# A Nanobody Loop Against the Edge of a DsrE Family Protein

Let's begin with the surface the binder covers. It is a strand near the end of the target, running R97, Y98, L99, A100, F101, with D96 in the loop just before it. It offers a positive charge at R97, a negative one at D96, an aromatic ring at Y98, and greasy side chains at L99 and F101. The target is a DsrE family protein from a Nitrospinota bacterium, and the sequence shown may be one domain of it.

Target sequence: MAKKLGILLFNGPDSQDVHTAIGLAESALARGVEVDIFMMHKAVLNSAVPALEALADKGARITVCAHNADQLKAARSEKFHYGSQYDHANIVADSDRYLAFV

The binder is a nanobody, a single antibody domain, numbered here sequentially along the chain.

Starting design: EVQLQASGGGLVQAGGSLRLSCAASGSDFITKIMAWYRQSPGKERELVAKSADGRTTYADSVKGRFTISNDAAKNTVDLQMNSLKPEDTAVYYCNALVVYRAGGVLVYDNVWGQGTQVTVSS

In silico complex, binder last:
């Protein structure tokens, strides 16, 4: 039985949040936990952090708010999904535990 | 961590009543949603009743017979089951969406209690 961990990132690269979230996500993946990360607001700028693409390679699903990414001209990656608050709501609804870094 | 404890199950004759209770315990948490689910052998777990934001929702099969109520001060949710039928026989589970802070992170945790058996005989 796989568990699901949802993570919201709100703050941009000036915060340590992305690095803390990556550490938690890596630990969860190592334990067979499914990981969904949603980035919105300034957090879309974390798309430039190379460790996030590496995290996706390890099996995390990373979804970026498309609207915020366009507004803030965030770096794009083929390893990420681009979505909306609808996708965020699904992550919240589907997760056994949900962590909001705000 | 928040834990849920369900109680009040048992054996009852058709037409009878039971009251299930679920208590949430832990430190510094808020319950956002409290609900009762049930599962019969070989079937998927199904929602019976939910209380969220002052609103209640019931499965069609229990409307008019079951009443969910919560006491936020005691962190409890009860399910009053009247006019019980044999098809209500199931393990009943309480469920809560709880919110708390841990190290500066806001945690939304979907917590399940252990089941309590309800058996309705003909």
């Amino acid at each position: 039985m796989a568990k699901k961990l949802g993570i919201l990132l709100f703050n941009g690269p000036d915060s340590q949040d992305v690095h803390t979230a990556i550490g938690l996500a890596e630990s969860a993946l190592a334990r067979g936990v499914e990981v969904d990360i949603f980035m919105m607001h300034k957090a879309v700028l974390n798309s430039a952090v190379p460790a996030l693409e590496a995290l996706a390679d390890k099996g995390a699903r990373i979804t970026v708010c498309a609207h915020n990414a366009d507004q803030l001209k965030a770096a794009r990656s083929e390893k990420f999904h681009y979505g909306s608050q609808y996708d965020h709501a699904n992550i919240v609804a589907d997760s056994d535990r949900y962590l909001a870094f705000v | 961590e928040v834990q849920l404890q369900a109680s009040g199950g048992g054996l009852v004759q058709a037409g009878g009543s039971l009251r299930l209770s679920c208590a949430a315990s832990g430190s510094d948490f808020i319950t956002k949603i409290m609900a009762w689910y049930r599962q019969s052998p070989g079937k998927e777990r199904e929602l019976v009743a939910k209380s969220a934001d002052g609103r209640t929702t019931y499965a069609d099969s229990v409307k008019g017979r079951f009443t969910i109520s919560n006491d936020a001060a005691k962190n409890t949710v009860d399910l009053q089951m009247n006019s019980l039928k044999p098809e209500d026989t199931a393990v009943y589970y309480c469920n809560a969406l709880v919110v708390y802070r841990a190290g500066g992170v806001l945690v939304y945790d979907n917590v399940w209690g252990q089941g309590t058996q309800v058996t309705v005989s003909s």

Its third binding loop, CDR3, does most of the work. The backbones of L106, Y108 and N110 hydrogen-bond to the backbones of the target's A100, Y98 and D96. Between them, V105 rests against L99 and F101, V107 covers R97 and L99, and D109 forms a salt bridge with R97. Outside the loop, E1 in the framework also pairs with R97.

Every structure and every outcome you are about to hear is calculated; none has been measured at the bench. Each trial mutates the best design so far, which at first is the starting design.

## Trial 1: V107L and D109Y

As long as V107L and D109Y are included, the binder is predicted to underperform the best design so far by a wide margin. Both positions sit in CDR3. Before the change, V107 covers the target's R97 and L99, and D109 pairs with R97. Afterward the model offers no placement it trusts, so there are no new contacts to read. One plausible reason is that tyrosine carries no negative charge to answer R97. The two mutations arrive together, so neither can be blamed alone. The starting design carries on.

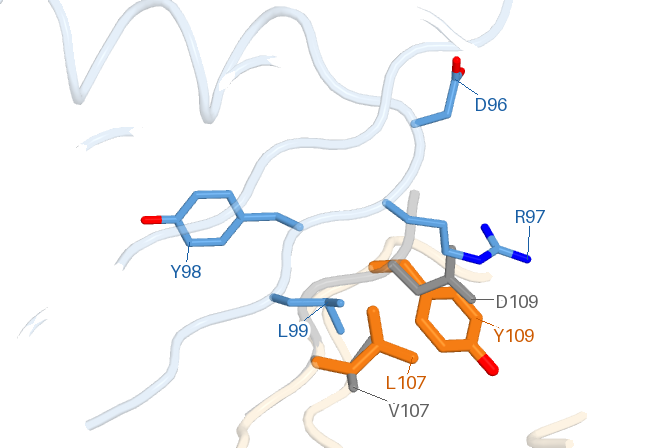
Close-up of V107L and D109Y near target residues D96, R97, Y98 and L99, with the old side chains gray, the new ones orange and the target's residues blue. These views use one predicted model apiece and draw its polar contacts as dashes; the text goes by what most predictions agree on, which may be fewer bonds.

## Trial 2: Y100L, V105I, L106V and N110E

For the Y100L, V105I, L106V, N110E variant, the interface with the target is predicted to bind far worse. All four positions are in CDR3. Y100 only grazes the target's R97, while V105 sits on L99 and F101. L106 and N110 hold backbone hydrogen bonds to A100 and D96, and N110 also lies against D96. The model cannot settle the new version on the target. N110E may contribute, since it brings a negative charge close to the negative D96, but four simultaneous changes leave the cause open. The starting design is still the one to beat.

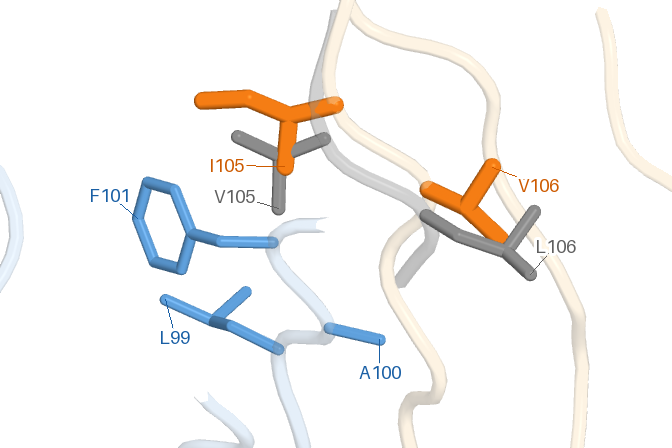
Close-up of L106V and V105I near target residues L99, A100 and F101.

## Trial 3: L106A, Y108F, D109S and N110Y

Tried L106A, Y108F, D109S and N110Y together; binding to the target drops steeply, per model. This stretch of CDR3 carries all three backbone links, to A100, Y98 and D96. Y108 also lies against Y98, and D109 pairs with R97. With the four mutations in, no reliable docked arrangement emerges. Serine is uncharged, so losing the attraction to R97 is a reasonable suspect, though the trial cannot separate it from the other three. The starting design stays in place.

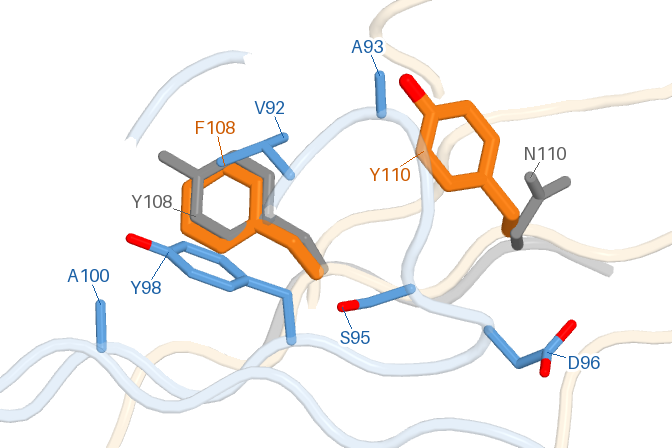
Close-up of Y108F and N110Y near target residues V92, A93, S95, D96, Y98 and A100.

## Trial 4: V105I, L106R, Y108R and D109E

As long as V105I, L106R, Y108R and D109E are included, the binder is predicted to outbind the best design so far. I105 keeps the contact with L99 and F101, and R106 keeps the backbone hydrogen bond to A100. R108 keeps its backbone link and its contact with Y98, and its side chain adds a hydrogen bond to the backbone of V92, which it also touches. E109 still pairs with R97 and now lies against it too, while V107 gives up its own contact with R97.

The new reach of R108 probably helps, because arginine is long and rich in hydrogen-bonding groups. Still, the gain belongs to the set of four. All four carry forward in the new best design so far.

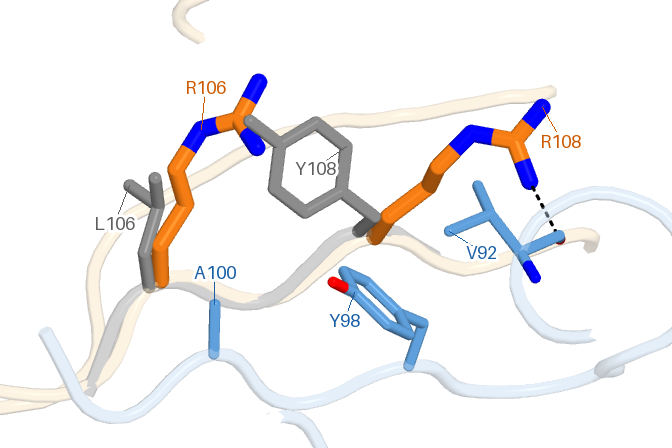
Close-up of Y108R and L106R near target residues V92, Y98 and A100.

## Trial 5: R106L and R108Y

For the R106L, R108Y variant, the interface with the target is predicted to bind far worse. These mutations restore the starting residues at two CDR3 positions while I105 and E109 remain. This time there is a pose to read. L106 keeps the backbone bond to A100, and Y108 keeps its backbone bond and its contact with Y98. What disappears is everything the side chain of R108 did at V92. V107 regains its contact with R97, which evidently does not compensate.

The loss at V92 fits the result, although with two mutations the inference is not proof. Both arginines stay in the best design so far.

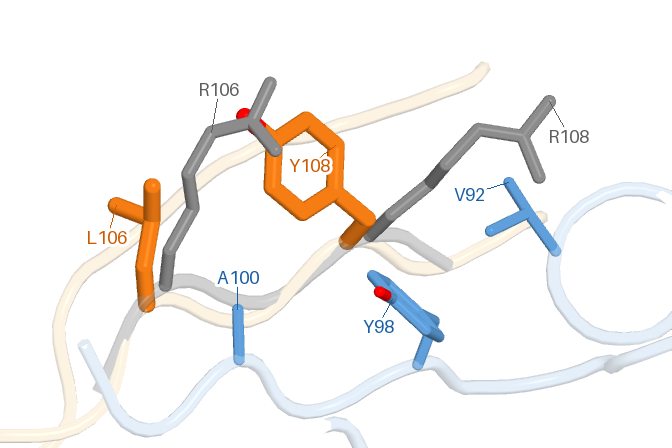
Close-up of R108Y and R106L near target residues V92, Y98 and A100.

## Trial 6: D28N and I105L

Tried D28N with I105L; binding to the target drops steeply, per model. D28 sits in CDR1, the first binding loop, and has no steady contact with the target. I105, in CDR3, rests on L99 and F101. The variant gets no trustworthy pose. Leucine is as greasy as isoleucine and of equal size, so lost greasiness is not the answer. Perhaps the difference in shape matters, but the contacts do not explain so large a fall. The best design so far is unchanged.

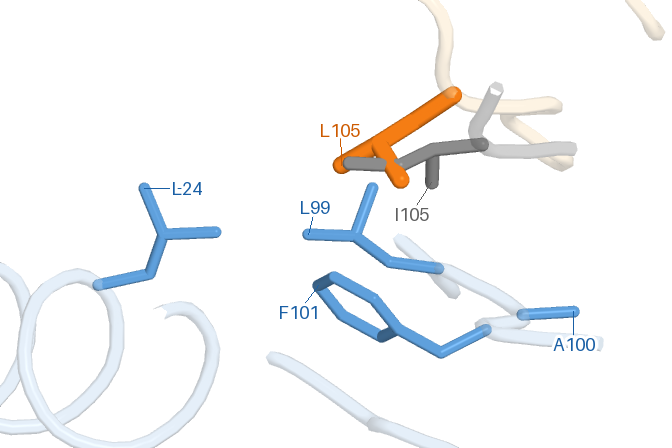
Close-up of I105L near target residues L24, L99, A100 and F101.

## Trial 7: R106I and V107F

As long as R106I and V107F are included, the binder is predicted to fall far short of the best design so far. R106 contributes its backbone bond to A100, and its neighbor V107 sits on L99. Once both are replaced, the modelled complex is too uncertain to interpret. Phenylalanine is much bulkier than valine, so crowding at 107 is one possible cause; the pairing with R106I keeps that tentative. R106 and V107 both remain.

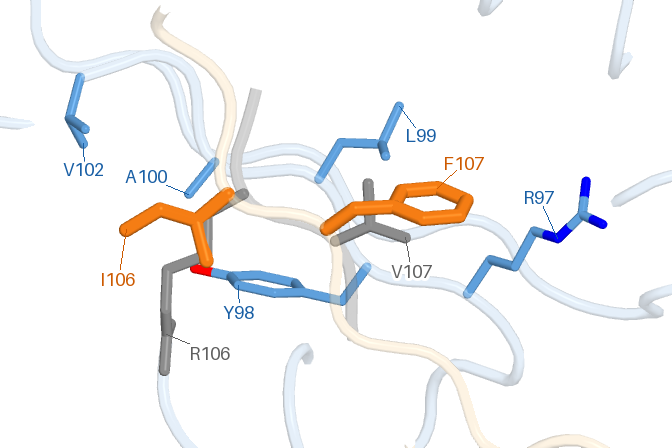
Close-up of R106I and V107F near target residues R97, Y98, L99, A100 and V102.

## Trial 8: I105T and R108S

For the I105T, R108S variant, the interface with the target is predicted to bind far worse. I105 covers greasy L99 and F101, while R108 contacts V92 and Y98 and hydrogen-bonds to the backbone of both. No dependable position on the target comes out for the mutant. Threonine is more polar than isoleucine, and serine is too short to replace arginine's reach, so either swap could hurt. The trial does not say which matters more, and the best design so far holds its place.

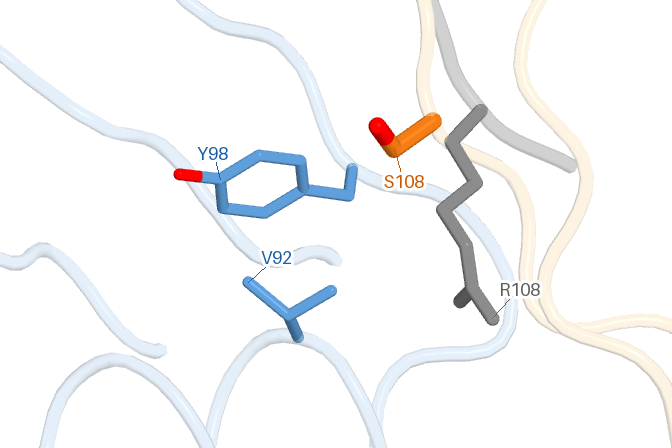
Close-up of R108S near target residues V92 and Y98.

## Trial 9: I105E

Tried I105E; binding to the target drops steeply, per model. Here is a single mutation, so the effect belongs to position 105. Isoleucine sits against L99 and F101, both greasy. With glutamate there, the model loses confidence in the whole arrangement. The likely reason is that a negative charge gains little beside greasy side chains and pays to leave water. I105 stays.

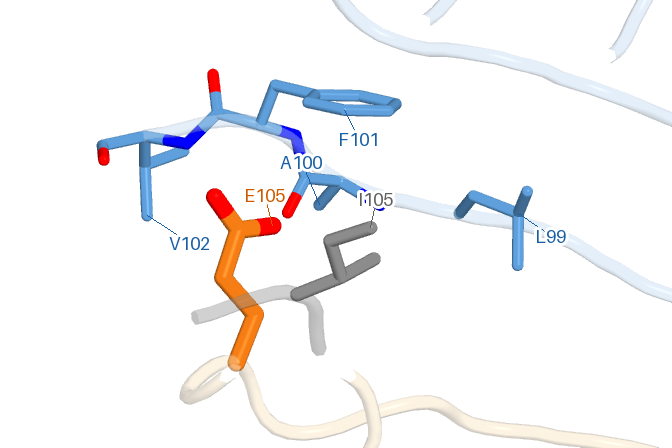
Close-up of I105E, laid onto the earlier design's pose, near target residues L99, A100, F101 and V102.

## Trial 10: I105F

As long as I105F is included, the binder is predicted to underperform the best design so far, plainly but not drastically. The pose is readable, and it holds a puzzle. F105 keeps L99 and F101 and adds L24, from a helix of the target. V107 also regains its contact with R97. On paper that is more contact, yet the prediction is worse. The contacts don't explain it, and they remind us that counting neighbors is not the same as judging fit. I105 stays again.

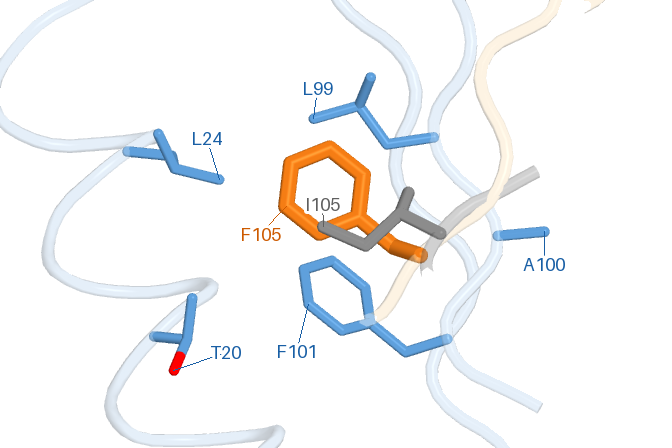
Close-up of I105F near target residues T20, L24, L99, A100 and F101.

## Trial 11: G104K

For the G104K variant, the interface with the target is predicted to bind better. G104 is in CDR3, just ahead of the residues that line the strand, and it makes only slight contact with A100. K104 forms a salt bridge with D17, on a target helix. Opposite charges attract, which probably accounts for the gain, and no other mutation shares the credit. K104 joins the best design so far.

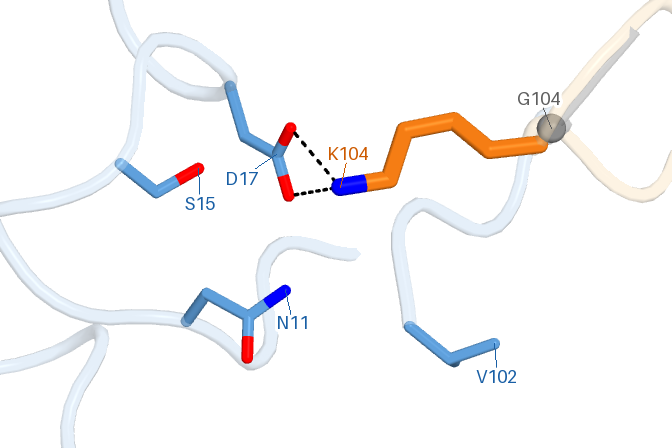
Close-up of G104K near target residues N11, S15, D17 and V102.

## Trial 12: V107L

Tried V107L by itself; binding to the target drops steeply, per model. V107 sits on L99 in the middle of the loop's contact with the strand. Leucine is just as greasy but slightly larger, and the model no longer finds a convincing way to dock the binder. A tight space around 107 would fit this result, though without a reliable pose it remains a guess. V107 is kept.

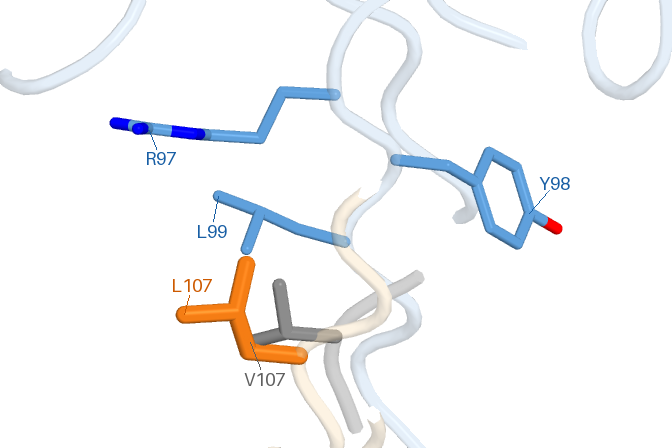
Close-up of V107L near target residues R97, Y98 and L99.

## Trial 13: K32L and N110K

As long as K32L and N110K are included, the binder is predicted to outbind the best design so far. Position 32 is in CDR1 and has no steady contact with the target before or after. Position 110, in CDR3, shows more. N110 has its backbone hydrogen bond to D96; K110 keeps that, lies against D96, and adds a side-chain hydrogen bond to the backbone of A93. A positive charge beside negative D96 is a sensible match. The contacts point toward N110K, but K32L is never tested apart from it. Both go forward.

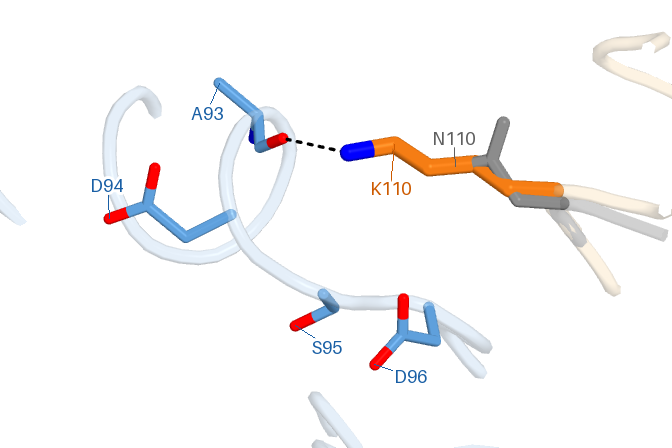
Close-up of N110K near target residues A93, D94, S95 and D96.

## Trial 14: R108L and E109G

For the R108L, E109G variant, the interface with the target is predicted to bind far worse. R108 reaches V92 and Y98, and E109 pairs with R97. Neither replacement has a charge or a side chain that can hydrogen-bond, and no pose worth trusting results. Losing those polar interactions is the natural explanation, with the share of each mutation unknown. R108 and E109 remain.

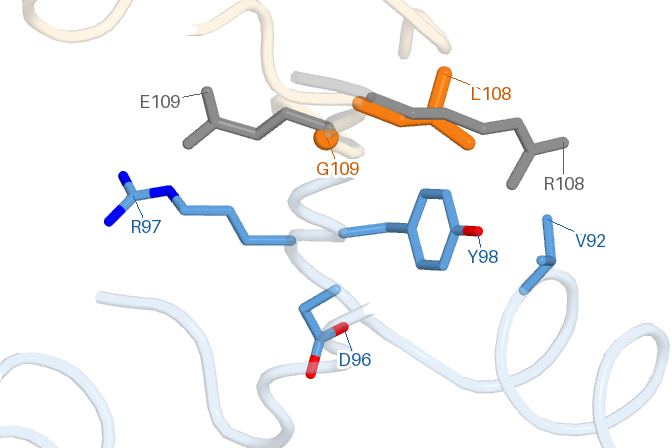
Close-up of R108L and E109G, laid onto the earlier design's pose, near target residues V92, D96, R97 and Y98.

## Trial 15: E109K

Tried E109K; binding to the target drops steeply, per model. E109 forms a salt bridge with R97 and lies against it. Lysine reverses the charge, so two positive groups would now face each other, and the model cannot place the complex with confidence. Repulsion is the likely reason, and here one mutation stands alone. E109 stays.

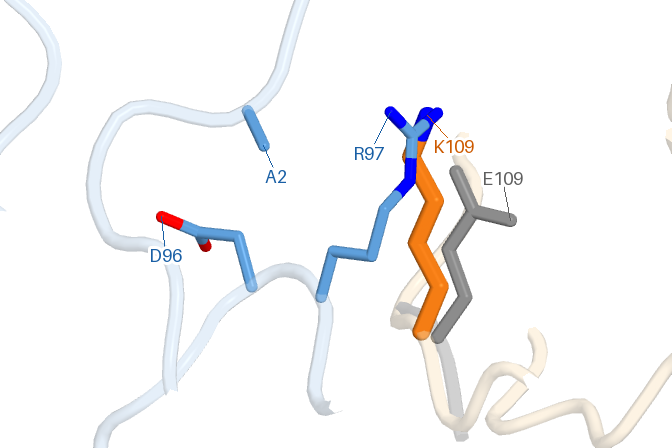
Close-up of E109K, laid onto the earlier design's pose, near target residues A2, D96 and R97.

## Trial 16: K104F and R108S

As long as K104F and R108S are included, the binder is predicted to fall far short of the best design so far. K104 has its salt bridge with D17, and R108 its contacts at V92 and Y98. Phenylalanine cannot pair with D17, and serine is much shorter than arginine. The computed placement becomes unreliable, which fits losing either anchor or both. K104 and R108 stay put.

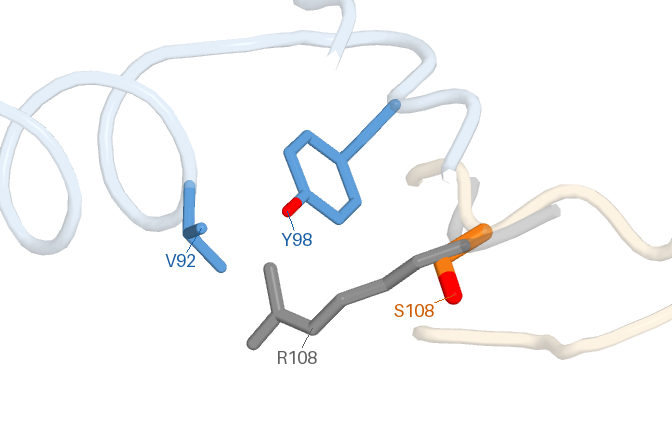
Close-up of R108S, laid onto the earlier design's pose, near target residues V92 and Y98.

## Trial 17: K110I

For the K110I variant, the interface with the target is predicted to bind far worse. K110 lies against D96, has a backbone bond to it, and hydrogen-bonds through its side chain to the backbone of A93. Isoleucine has neither a charge for D96 nor a side-chain group to hydrogen-bond at A93, a likely reason that no firm pose appears. This is a single mutation, so the fall belongs to position 110. K110 remains.

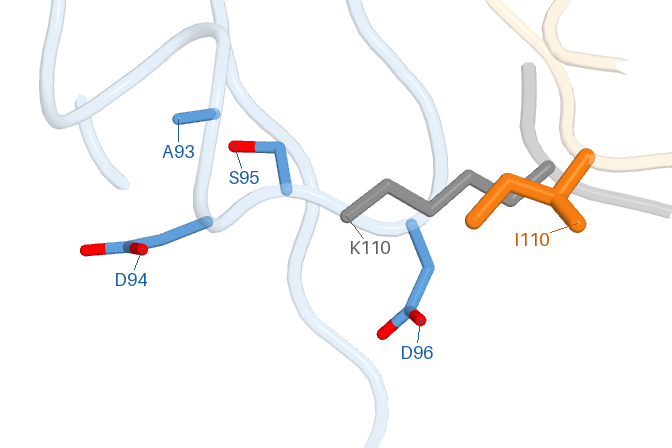
Close-up of K110I near target residues A93, D94, S95 and D96.

## Trial 18: R106Y

Tried R106Y; binding to the target holds about steady, per model. R106 has its backbone bond to A100 and rests against V102. Y106 keeps the backbone bond and rests against A100 instead. The shared backbone bond may be why so different a side chain changes so little. With no clear gain, the best design so far keeps R106.

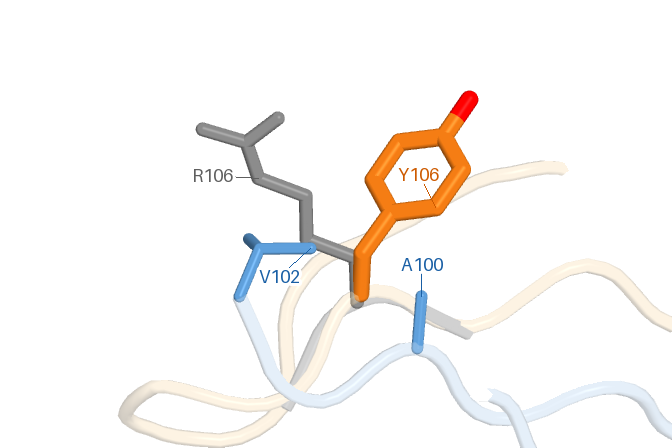
Close-up of R106Y near target residues A100 and V102.

## The best design overall

The best design is therefore the one that came out of the K32L and N110K trial. Compared with the start it carries K32L, G104K, V105I, L106R, Y108R, D109E and N110K, and it is predicted to bind far better.

Final design: EVQLQASGGGLVQAGGSLRLSCAASGSDFITLIMAWYRQSPGKERELVAKSADGRTTYADSVKGRFTISNDAAKNTVDLQMNSLKPEDTAVYYCNALVVYRAGKIRVREKVWGQGTQVTVSS

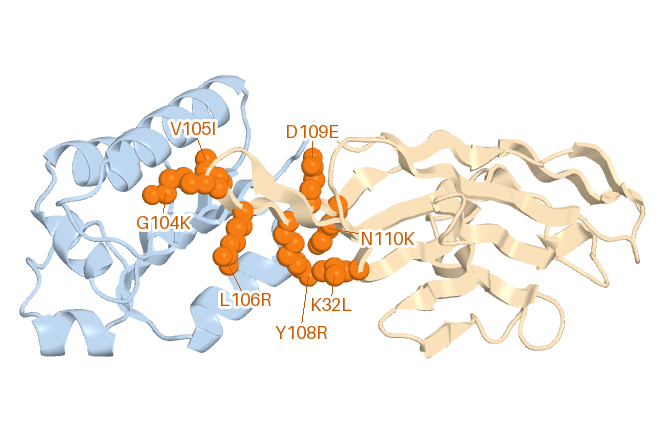
The whole final complex, with the target pale blue, the binder pale orange, and the side chains that differ from the start as orange spheres.

## What this target wants from a binder

The predictions favor a CDR3 that lies along the target's strand, with backbone hydrogen bonds to D96, Y98 and A100, and side chains matched to what lies beside each position.

At 104, they favor a positive charge to meet D17; G104K shows this on its own. At 105, they favor a greasy side chain of modest size against L99 and F101. Isoleucine serves well, glutamate alone does great harm, and phenylalanine alone does less. Leucine and threonine also fail, but only in company. At 107, keep valine: even leucine alone is predicted to cost a great deal.

At 108, arginine looks valuable for its reach to V92. Tyrosine, serine and leucine all do badly in its place, though always alongside another mutation. At 109, keep a negative charge for R97, since lysine alone is strongly disfavored. Whether glutamate beats aspartate is never isolated. At 110, lysine suits D96 and the backbone of A93, and isoleucine alone loses heavily.

Position 106 is the forgiving one, where arginine and tyrosine come out about even. What to avoid, then, is a charge against the greasy patch, a positive charge facing R97, and extra bulk at 107.